# Mutating a helical minibinder against a DUF1617 family protein

The starting design was a 74-residue minibinder that laid two helices against a mostly helical site on its target, a DUF1617 family protein.

Starting design: DDDFFIRRLRRILEEFFEFFRPVFGYYLRARREAAEGDEGEDERERALNERLLDNAKRQIESNRELIRLLEKQQ

Target: MRMKNEEVQHFANFLMTFELKGRESRMRTRFVKLLAERIELVGEEHKELLRQFARFNENGEPIVVEIQGQKAYDVPDRAAFNKEYFLLLNEDFVIEENEERKEMLLFIKDVILNCDKTFKGREALEYDRWCDIIEEIKYE

Predicted complex (target, then binder):
């Protein structure tokens, strides 16, 4: 199964809204741990992009400017930074569908497809997207 | 083991929030400058800035919500 880096935390949030107990709660937590590892990696790569593009002072701290009461990093080459960050957000995160993960991933697929939640507006579009992602889960 | 995972994830999210606040400000400033500045040539840059600003806003909101959900687990 695959999703974009920018989607990973939103998917984790959605899964954490389910009220589960026992083994089902443990399986959901196992899956969210995979998402959390990716959340951490993307955050570290984001920090690295800022180290490459933002100006830093002599203490190794990023320079923060204030413009009309809003604090902002000082990034001279905005076009390059924005492009690299967009590429990071748009990278695929792939969760391998191996035998070890079979029961967990089939549970995630089942709980999402059969959920009793009602959705409207943006939530409905997000739910449709989660369904598209988990429909890639196929086991024999 | 679950307590350790929840605490670790909360720390990552809190650190990300602090680091991300001036990133959000950076995109807000760029929007204001684009609205007051040039036309035409900057349309692609303006569109990309709007997408990244929307992403930053959604990330901040999502981050706060996930921290709240994780606190309910404790």
């Amino acid at each position: 199964m695959r999703m974009k880096n920018e989607e990973v935390q939103h998917f984790a949030n959605f899964l954490m809204t389910f009220e589960l107990k026992g083994r089902e709660s443990r399986m959901r937590t196992r899956f969210v741990k995979l998402l959390a590892e990716r959340i951490e990696l993307v955050g570290e790569e984001h920090k690295e992009l800022l180290r490459q593009f933002a100006r830093f002072n002599e203490n190794g701290e990023p320079i923060v400017v204030e413009i009309q009461g809003q604090k902002a990093y000082d990034v001279p080459d905005r076009a390059a930074f924005n492009k690299e960050y967009f590429l990071l957000l748009n990278e695929d995160f792939v969760i391998e569908e191996n035998e070890e993960r079979k029961e967990m991933l089939l549970f995630i697929k089942d709980v999402i497809l059969n959920c009793d939640k009602t959705f409207k507006g943006r939530e409905a579009l997000e739910y449709d997207r989660w369904c598209d992602i988990i429909e890639e889960i196929k086991y024999e | 083991d679950d307590d350790f995972f929840i605490r670790r994830l909360r720390r990552i999210l809190e650190e990300f929030f602090e680091f991300f606040r001036p990133v959000f400000g950076y995109y807000l400033r760029a929007r204001r400058e684009a609205a007051e500045g040039d036309e035409g040539e900057d349309e692609r840059e303006r569109a990309l800035n709007e997408r990244l600003l929307d992403n930053a806003k959604r990330q901040i909101e999502s981050n706060r919500e996930l921290i709240r959900l994780l606190e309910k687990q404790q």

Binder helix 1 ran along the target helix spanning V32 to L50, then reached the strands carrying target I67 and Y73. Binder helix 2 crossed target N82, Y85 and F86 and continued along the target's stretch from E6 to T17. Every structure and outcome here was computed, and nothing was measured. Each design was built on the running best and compared with it.

## 1. E33->M + L48->F

With E33->M + L48->F, the design came out far behind the start in the prediction. Binder E33 had formed a salt bridge with target R78, and binder L48 had rested against target N82 and F86. The mutant could not be placed reliably, so neither mutation could be singled out.

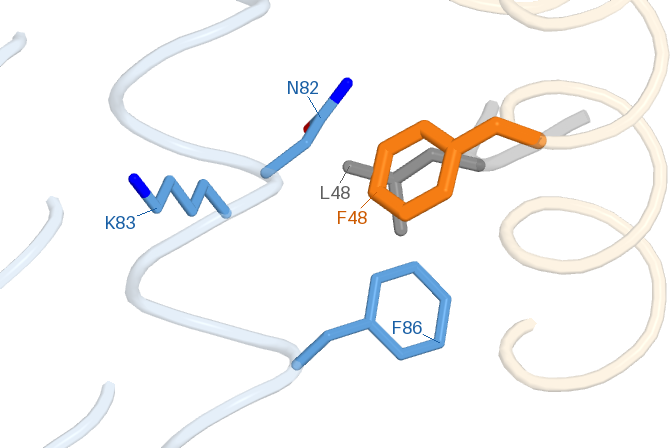
L48->F beside target N82, K83 and F86, with the old side chain gray, the new one orange and target residues blue. Each close-up shows one of several predicted models, with close polar atoms joined by dashes; a bond that most other predictions lack is treated as absent in the text.

## 2. Q73->R

Q73->R was predicted to destabilize the complex greatly. Both side chains touched target M16, but arginine also brought a positive charge close to target R28. Repulsion at this end of helix 2 was the likely cost.

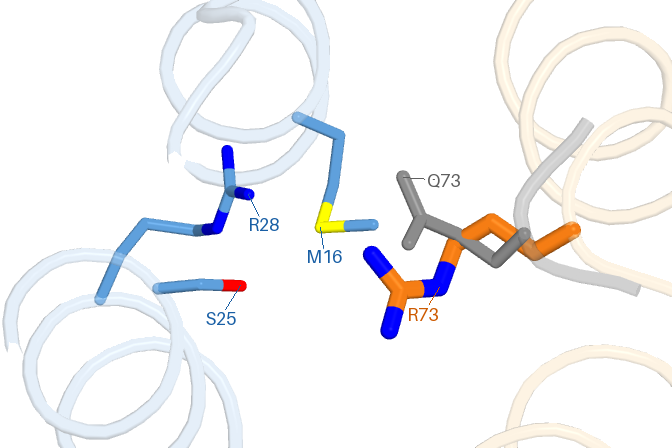
Q73->R with target M16, S25 and R28.

## 3. R29->S

The R29->S design was far inferior by the score. Binder R29 had leaned on target I67, a strand residue that serine may be too short to reach. No dependable arrangement of the complex emerged to check that idea.

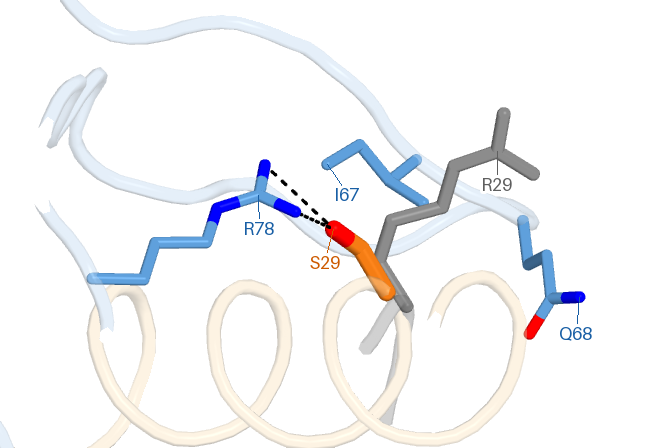
R29->S near target I67, Q68 and R78.

## 4. V23->L

V23->L came out ahead in the prediction and became the running best. In helix 1, valine had contacted target H46 and Y73, whereas leucine met target Y73, F81 and Y85. Its extra carbon probably let it fill this aromatic cluster more fully, outweighing a lost hydrogen bond between binder Y26 and target N82.

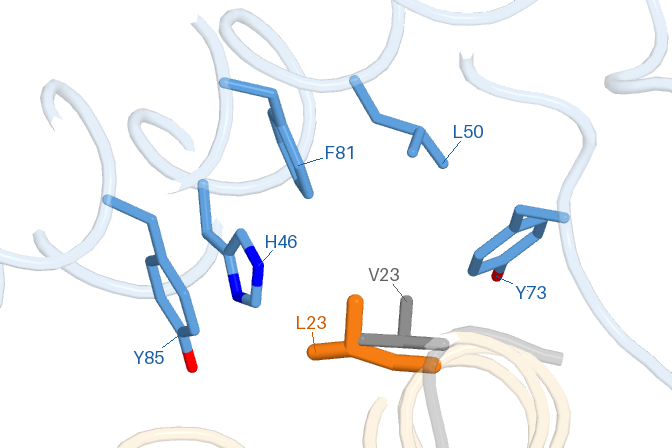
V23->L among target H46, L50, Y73, F81 and Y85.

## 5. E18->K

E18->K left the prediction about level and was not kept. The helix 1 glutamate had no consistent partner, and lysine only grazed target Y73. Binder Y26 regained its hydrogen bond to target N82, with no evident benefit.

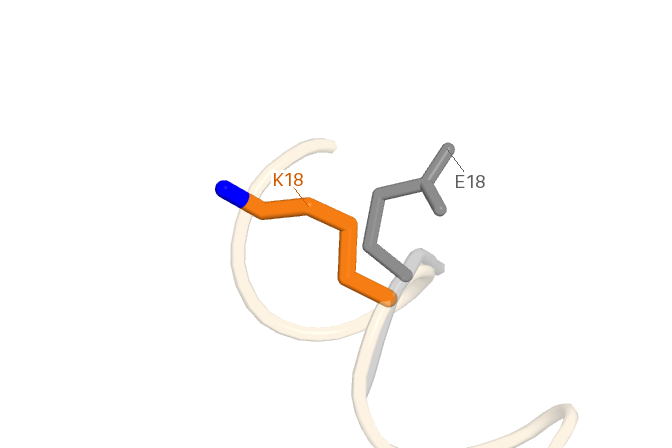
E18->K, with no target residue near enough to draw.

## 6. P22->I

P22->I was predicted to stabilize the complex and joined V23->L in the running best. Proline had touched target V64, A72 and Y73 and shared a backbone hydrogen bond with Y73. Isoleucine kept those neighbours and added target K71, although binder positions 22 and 19 both lost their hydrogen bonds to target Y73. Broader nonpolar coverage of the strands seemed to be worth more than those bonds.

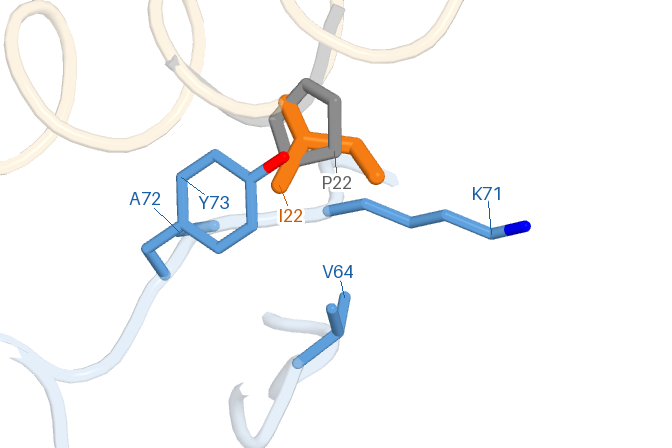
P22->I against target V64, K71, A72 and Y73.

## 7. I12->Q + E15->R

The pair I12->Q + E15->R fell far behind the running best in the prediction. Glutamine still lay against target E40, as isoleucine had. Binder E15 had formed a salt bridge with target K47 while sitting near the like-charged target E44, and arginine found no lasting partner. Either added polarity at position 12 or the charge reversal could have been responsible.

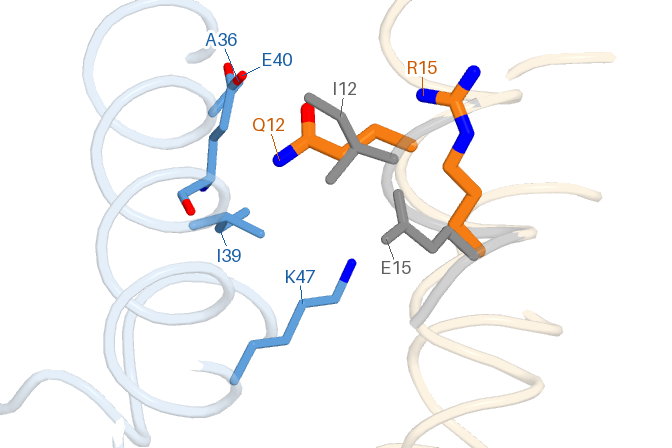
I12->Q + E15->R with target A36, I39, E40 and K47.

## 8. L48->N

By the score, L48->N was greatly inferior. Leucine in helix 2 had covered target N82 and F86, while asparagine retained only F86. The two side chains are similar in size, but a polar amide was probably a poor substitute for hydrocarbon beside the phenyl ring.

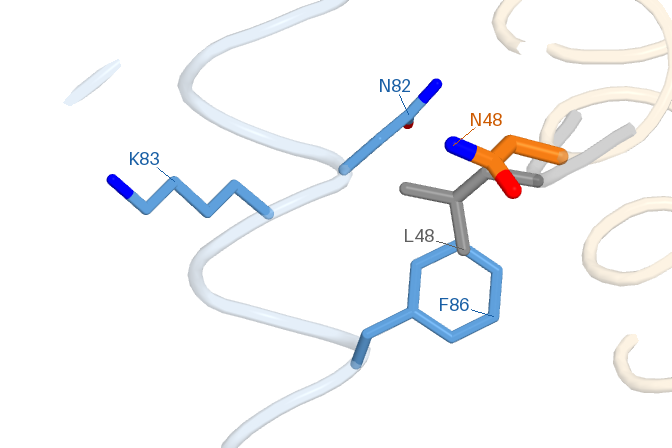
L48->N beside target N82, K83 and F86.

## 9. I22->A

I22->A came out behind in the prediction. Alanine restored the backbone hydrogen bond with target Y73 but gave up target V64, K71 and A72, and binder L23 lost touch with target Y73. This supported the inference that side-chain coverage mattered more here than the backbone bond.

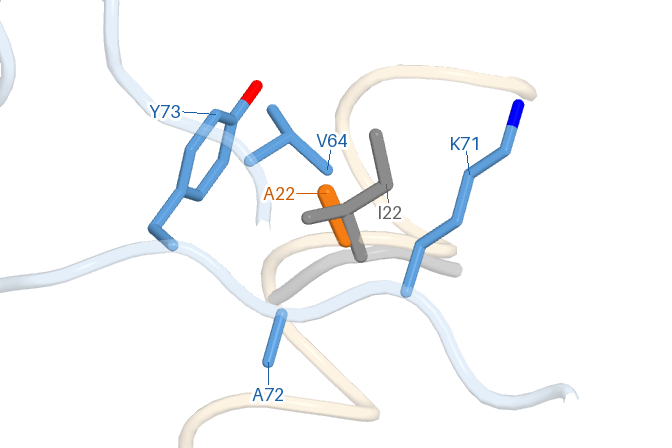
I22->A against target V64, K71, A72 and Y73.

## 10. L66->Y

A large destabilization was predicted for L66->Y. Leucine in helix 2 had sat on target N13 and M16, and tyrosine spread onto target Q9 and A12 as well. Meanwhile, binder F16 and F19 lost contact with target K47. The bulky ring may have shifted the binder at the expense of its other helix.

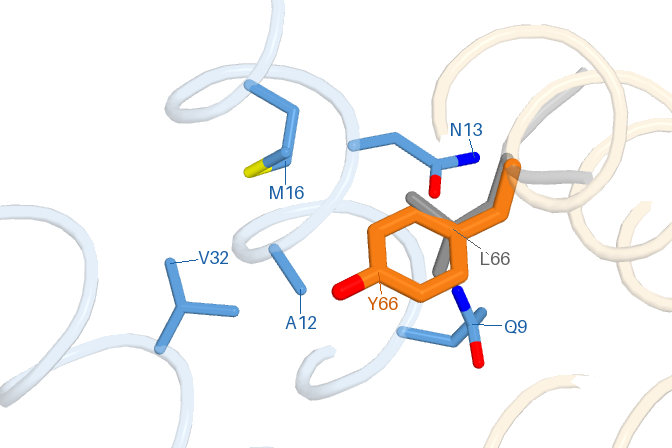
L66->Y among target Q9, A12, N13, M16 and V32.

## 11. R58->F

R58->F proved inferior by the score. Arginine in helix 2 had made a salt bridge with target E126 and a hydrogen bond to target H10. Phenylalanine merely rested against H10. Losing those polar interactions apparently cost more than was gained by removing a positive charge near target R122.

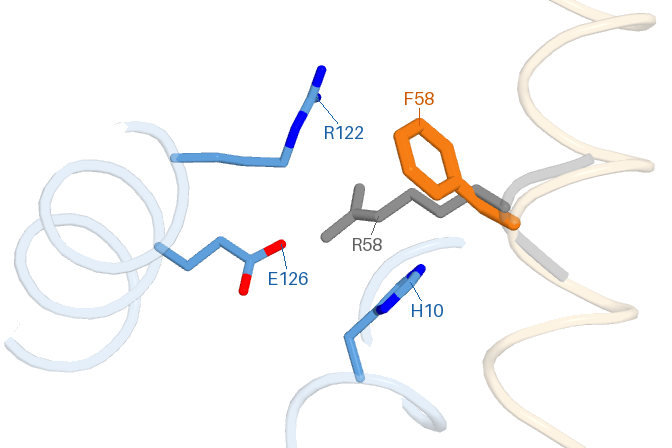
R58->F with target H10, R122 and E126.

## 12. S62->N

The prediction put S62->N behind the running best. Serine in helix 2 had hydrogen-bonded to target Q9, H10 and N13. Asparagine pressed against Q9 and H10, and its only hydrogen bonds, to Q9 and N13, involved backbone. The small hydroxyl probably fitted this polar cluster better than the longer amide.

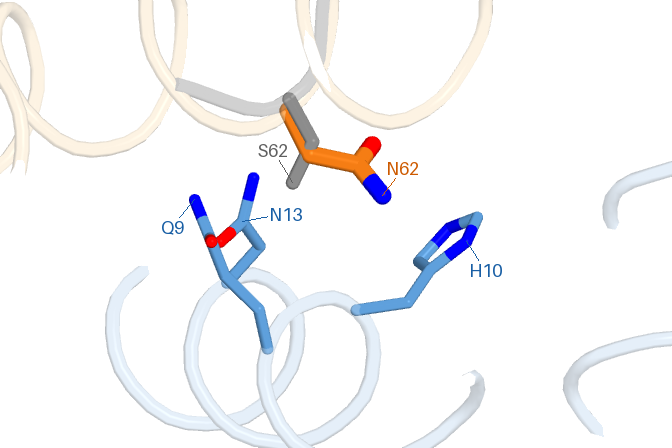
S62->N beside target Q9, H10 and N13.

## 13. E65->L

E65->L made essentially no difference to the score and was not carried forward. Glutamate and leucine both just brushed target N13, suggesting that this helix 2 position was too peripheral for the loss of charge to matter.

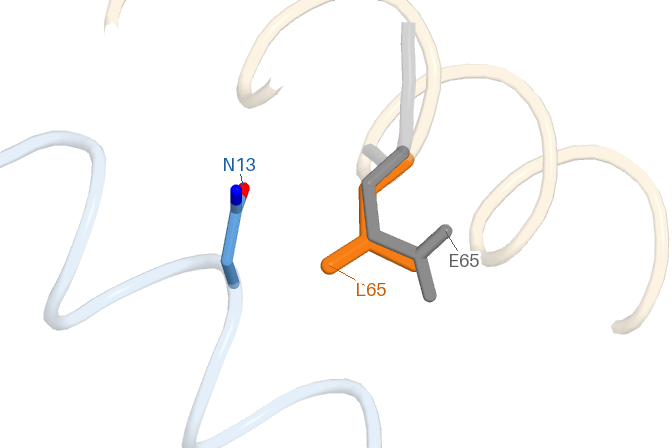
E65->L near target N13.

## 14. I12->V + L66->F

Together, I12->V + L66->F were predicted to destabilize the complex severely. Valine preserved the contact with target E40. Phenylalanine added target Q9, A12 and V32 to leucine's partners, N13 and M16, while binder F5 lost target V32. As with tyrosine, a ring at position 66 may have crowded the interface, though the smaller valine could also have contributed.

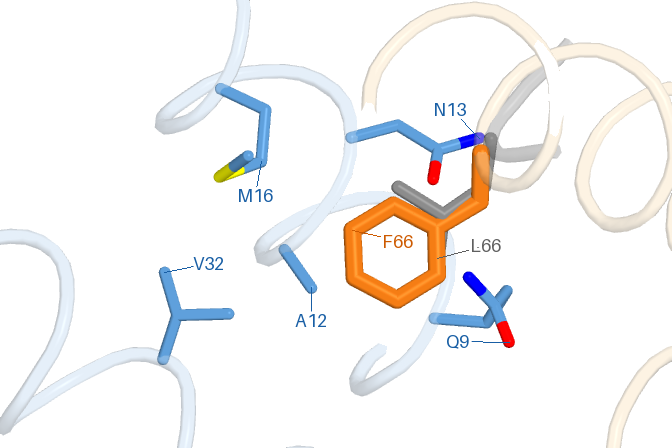
L66->F among target Q9, A12, N13, M16 and V32.

## 15. L52->A + L66->P

L52->A + L66->P finished far behind in the prediction. Binder L52 had contacted target N82 and Y85, and binder L66 had contacted target N13 and M16. The mutant's position on the target was uncertain. Alanine removes nonpolar surface and proline tends to break helices, so either could have disrupted the fit of helix 2.

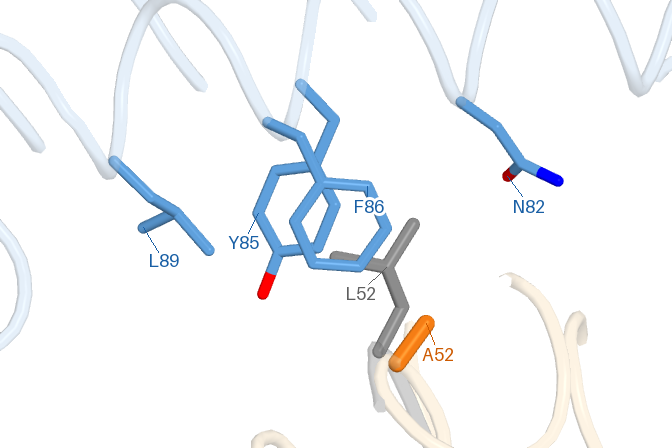
L52->A with target N82, Y85, F86 and L89.

## 16. Q59->L

The Q59->L design roughly tied with the running best, which stayed unchanged. This helix 2 position traded a hydrogen bond to target Q9 for glancing contact with target Q9, H10 and Y85. Elsewhere, binder Y26 replaced binder Y27 as the hydrogen-bond partner of target N82. These polar contacts seemed able to rearrange at little cost.

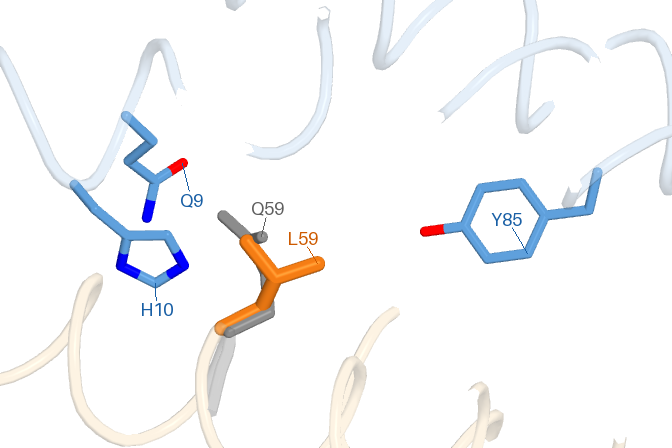
Q59->L near target Q9, H10 and Y85.

## 17. L9->F + E15->D

L9->F + E15->D was superior by the score, and both mutations entered the running best. Leucine had touched target A36, and phenylalanine extended to target I39 too. The shorter aspartate gave up the salt bridge with target K47 but also escaped the like charge of target E44. Better packing, reduced repulsion or both could explain the gain, since neither helix 1 mutation was tried alone.

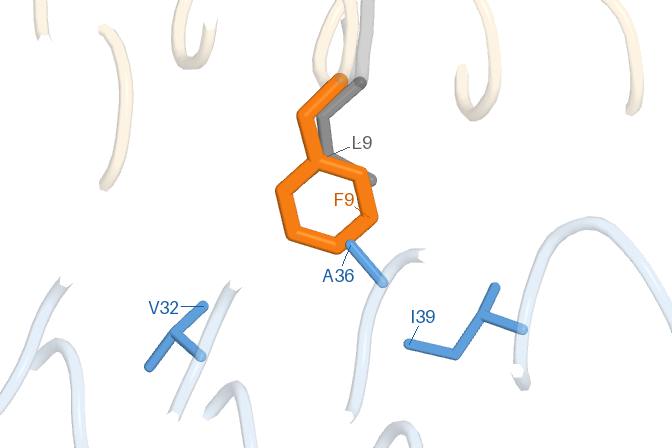
L9->F beside target V32, A36 and I39.

## 18. L66->T

L66->T was predicted to destabilize the complex. Leucine now spanned target Q9, A12, N13 and M16. Threonine hydrogen-bonded to Q9 and N13 but no longer reached A12 or M16, and binder S62 lost its bonds to target N13. The new polar contacts apparently did not repay these losses.

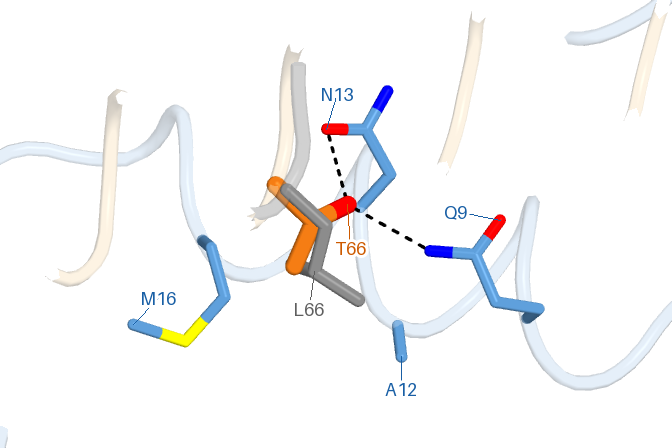
L66->T among target Q9, A12, N13 and M16.

## 19. F16->N + N63->L

With F16->N + N63->L, the prediction was about even, and neither mutation was kept. Binder F16 had lain over target G43, E44 and K47, while asparagine only skimmed that helix. Binder position 63 exchanged a hydrogen bond to target Q9 for packing against it. The effects may both have been small, or they may have cancelled.

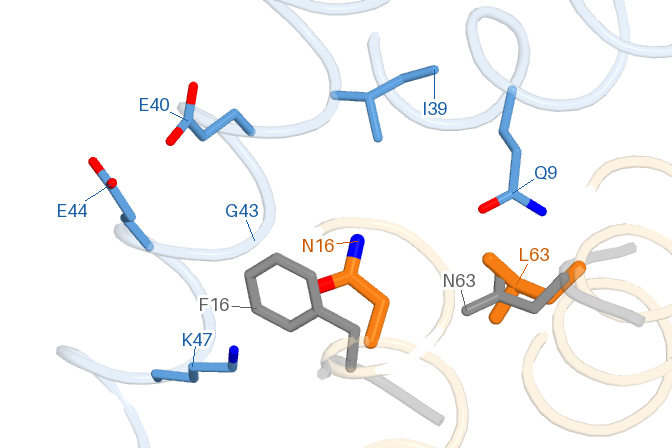
F16->N + N63->L with target Q9, I39, E40, G43, E44 and K47.

## The final design and what the target wants

The best design overall was design 17, carrying L9->F + E15->D + P22->I + V23->L. It came out far ahead of the start, with a confidently predicted interface.

Final design: DDDFFIRRFRRILEDFFEFFRILFGYYLRARREAAEGDEGEDERERALNERLLDNAKRQIESNRELIRLLEKQQ

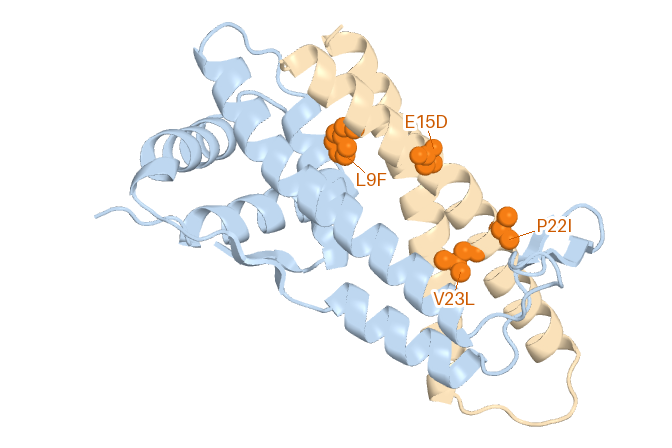
The whole final complex, with the target pale blue, the binder pale orange and the side chains that differ from the start as orange spheres.

On binder helix 1, the predictions favored substantial aliphatic side chains facing the target's strands and aromatic cluster: isoleucine at 22 over target V64 and K71 to Y73, and leucine at 23 against target H46, Y73 and F81. Each helped as a single mutation. Phenylalanine at 9, reaching target A36 and I39, and aspartate at 15 were favored as a pair.

On binder helix 2, they favored leucine at 48 against target N82 and F86, arginine at 58 for target H10 and E126, and a small serine at 62 among target Q9 and N13. Position 66 did best with leucine over target N13 and M16, apparently needing a nonpolar side chain of moderate size.

The predictions argued against shrinking binder I22 or R29, placing asparagine at 48 or 62, putting tyrosine or threonine at 66, and bringing positive charge near target R28. Binder I12 and L52 were replaced only within pairs that fared badly, so keeping them was the cautious choice. Binder positions 18, 59 and 65 tolerated the mutations tried. Extra contacts or hydrogen bonds at one position were no assurance of better predicted binding, which appeared to depend on side chains filling their sites while leaving both helices well seated.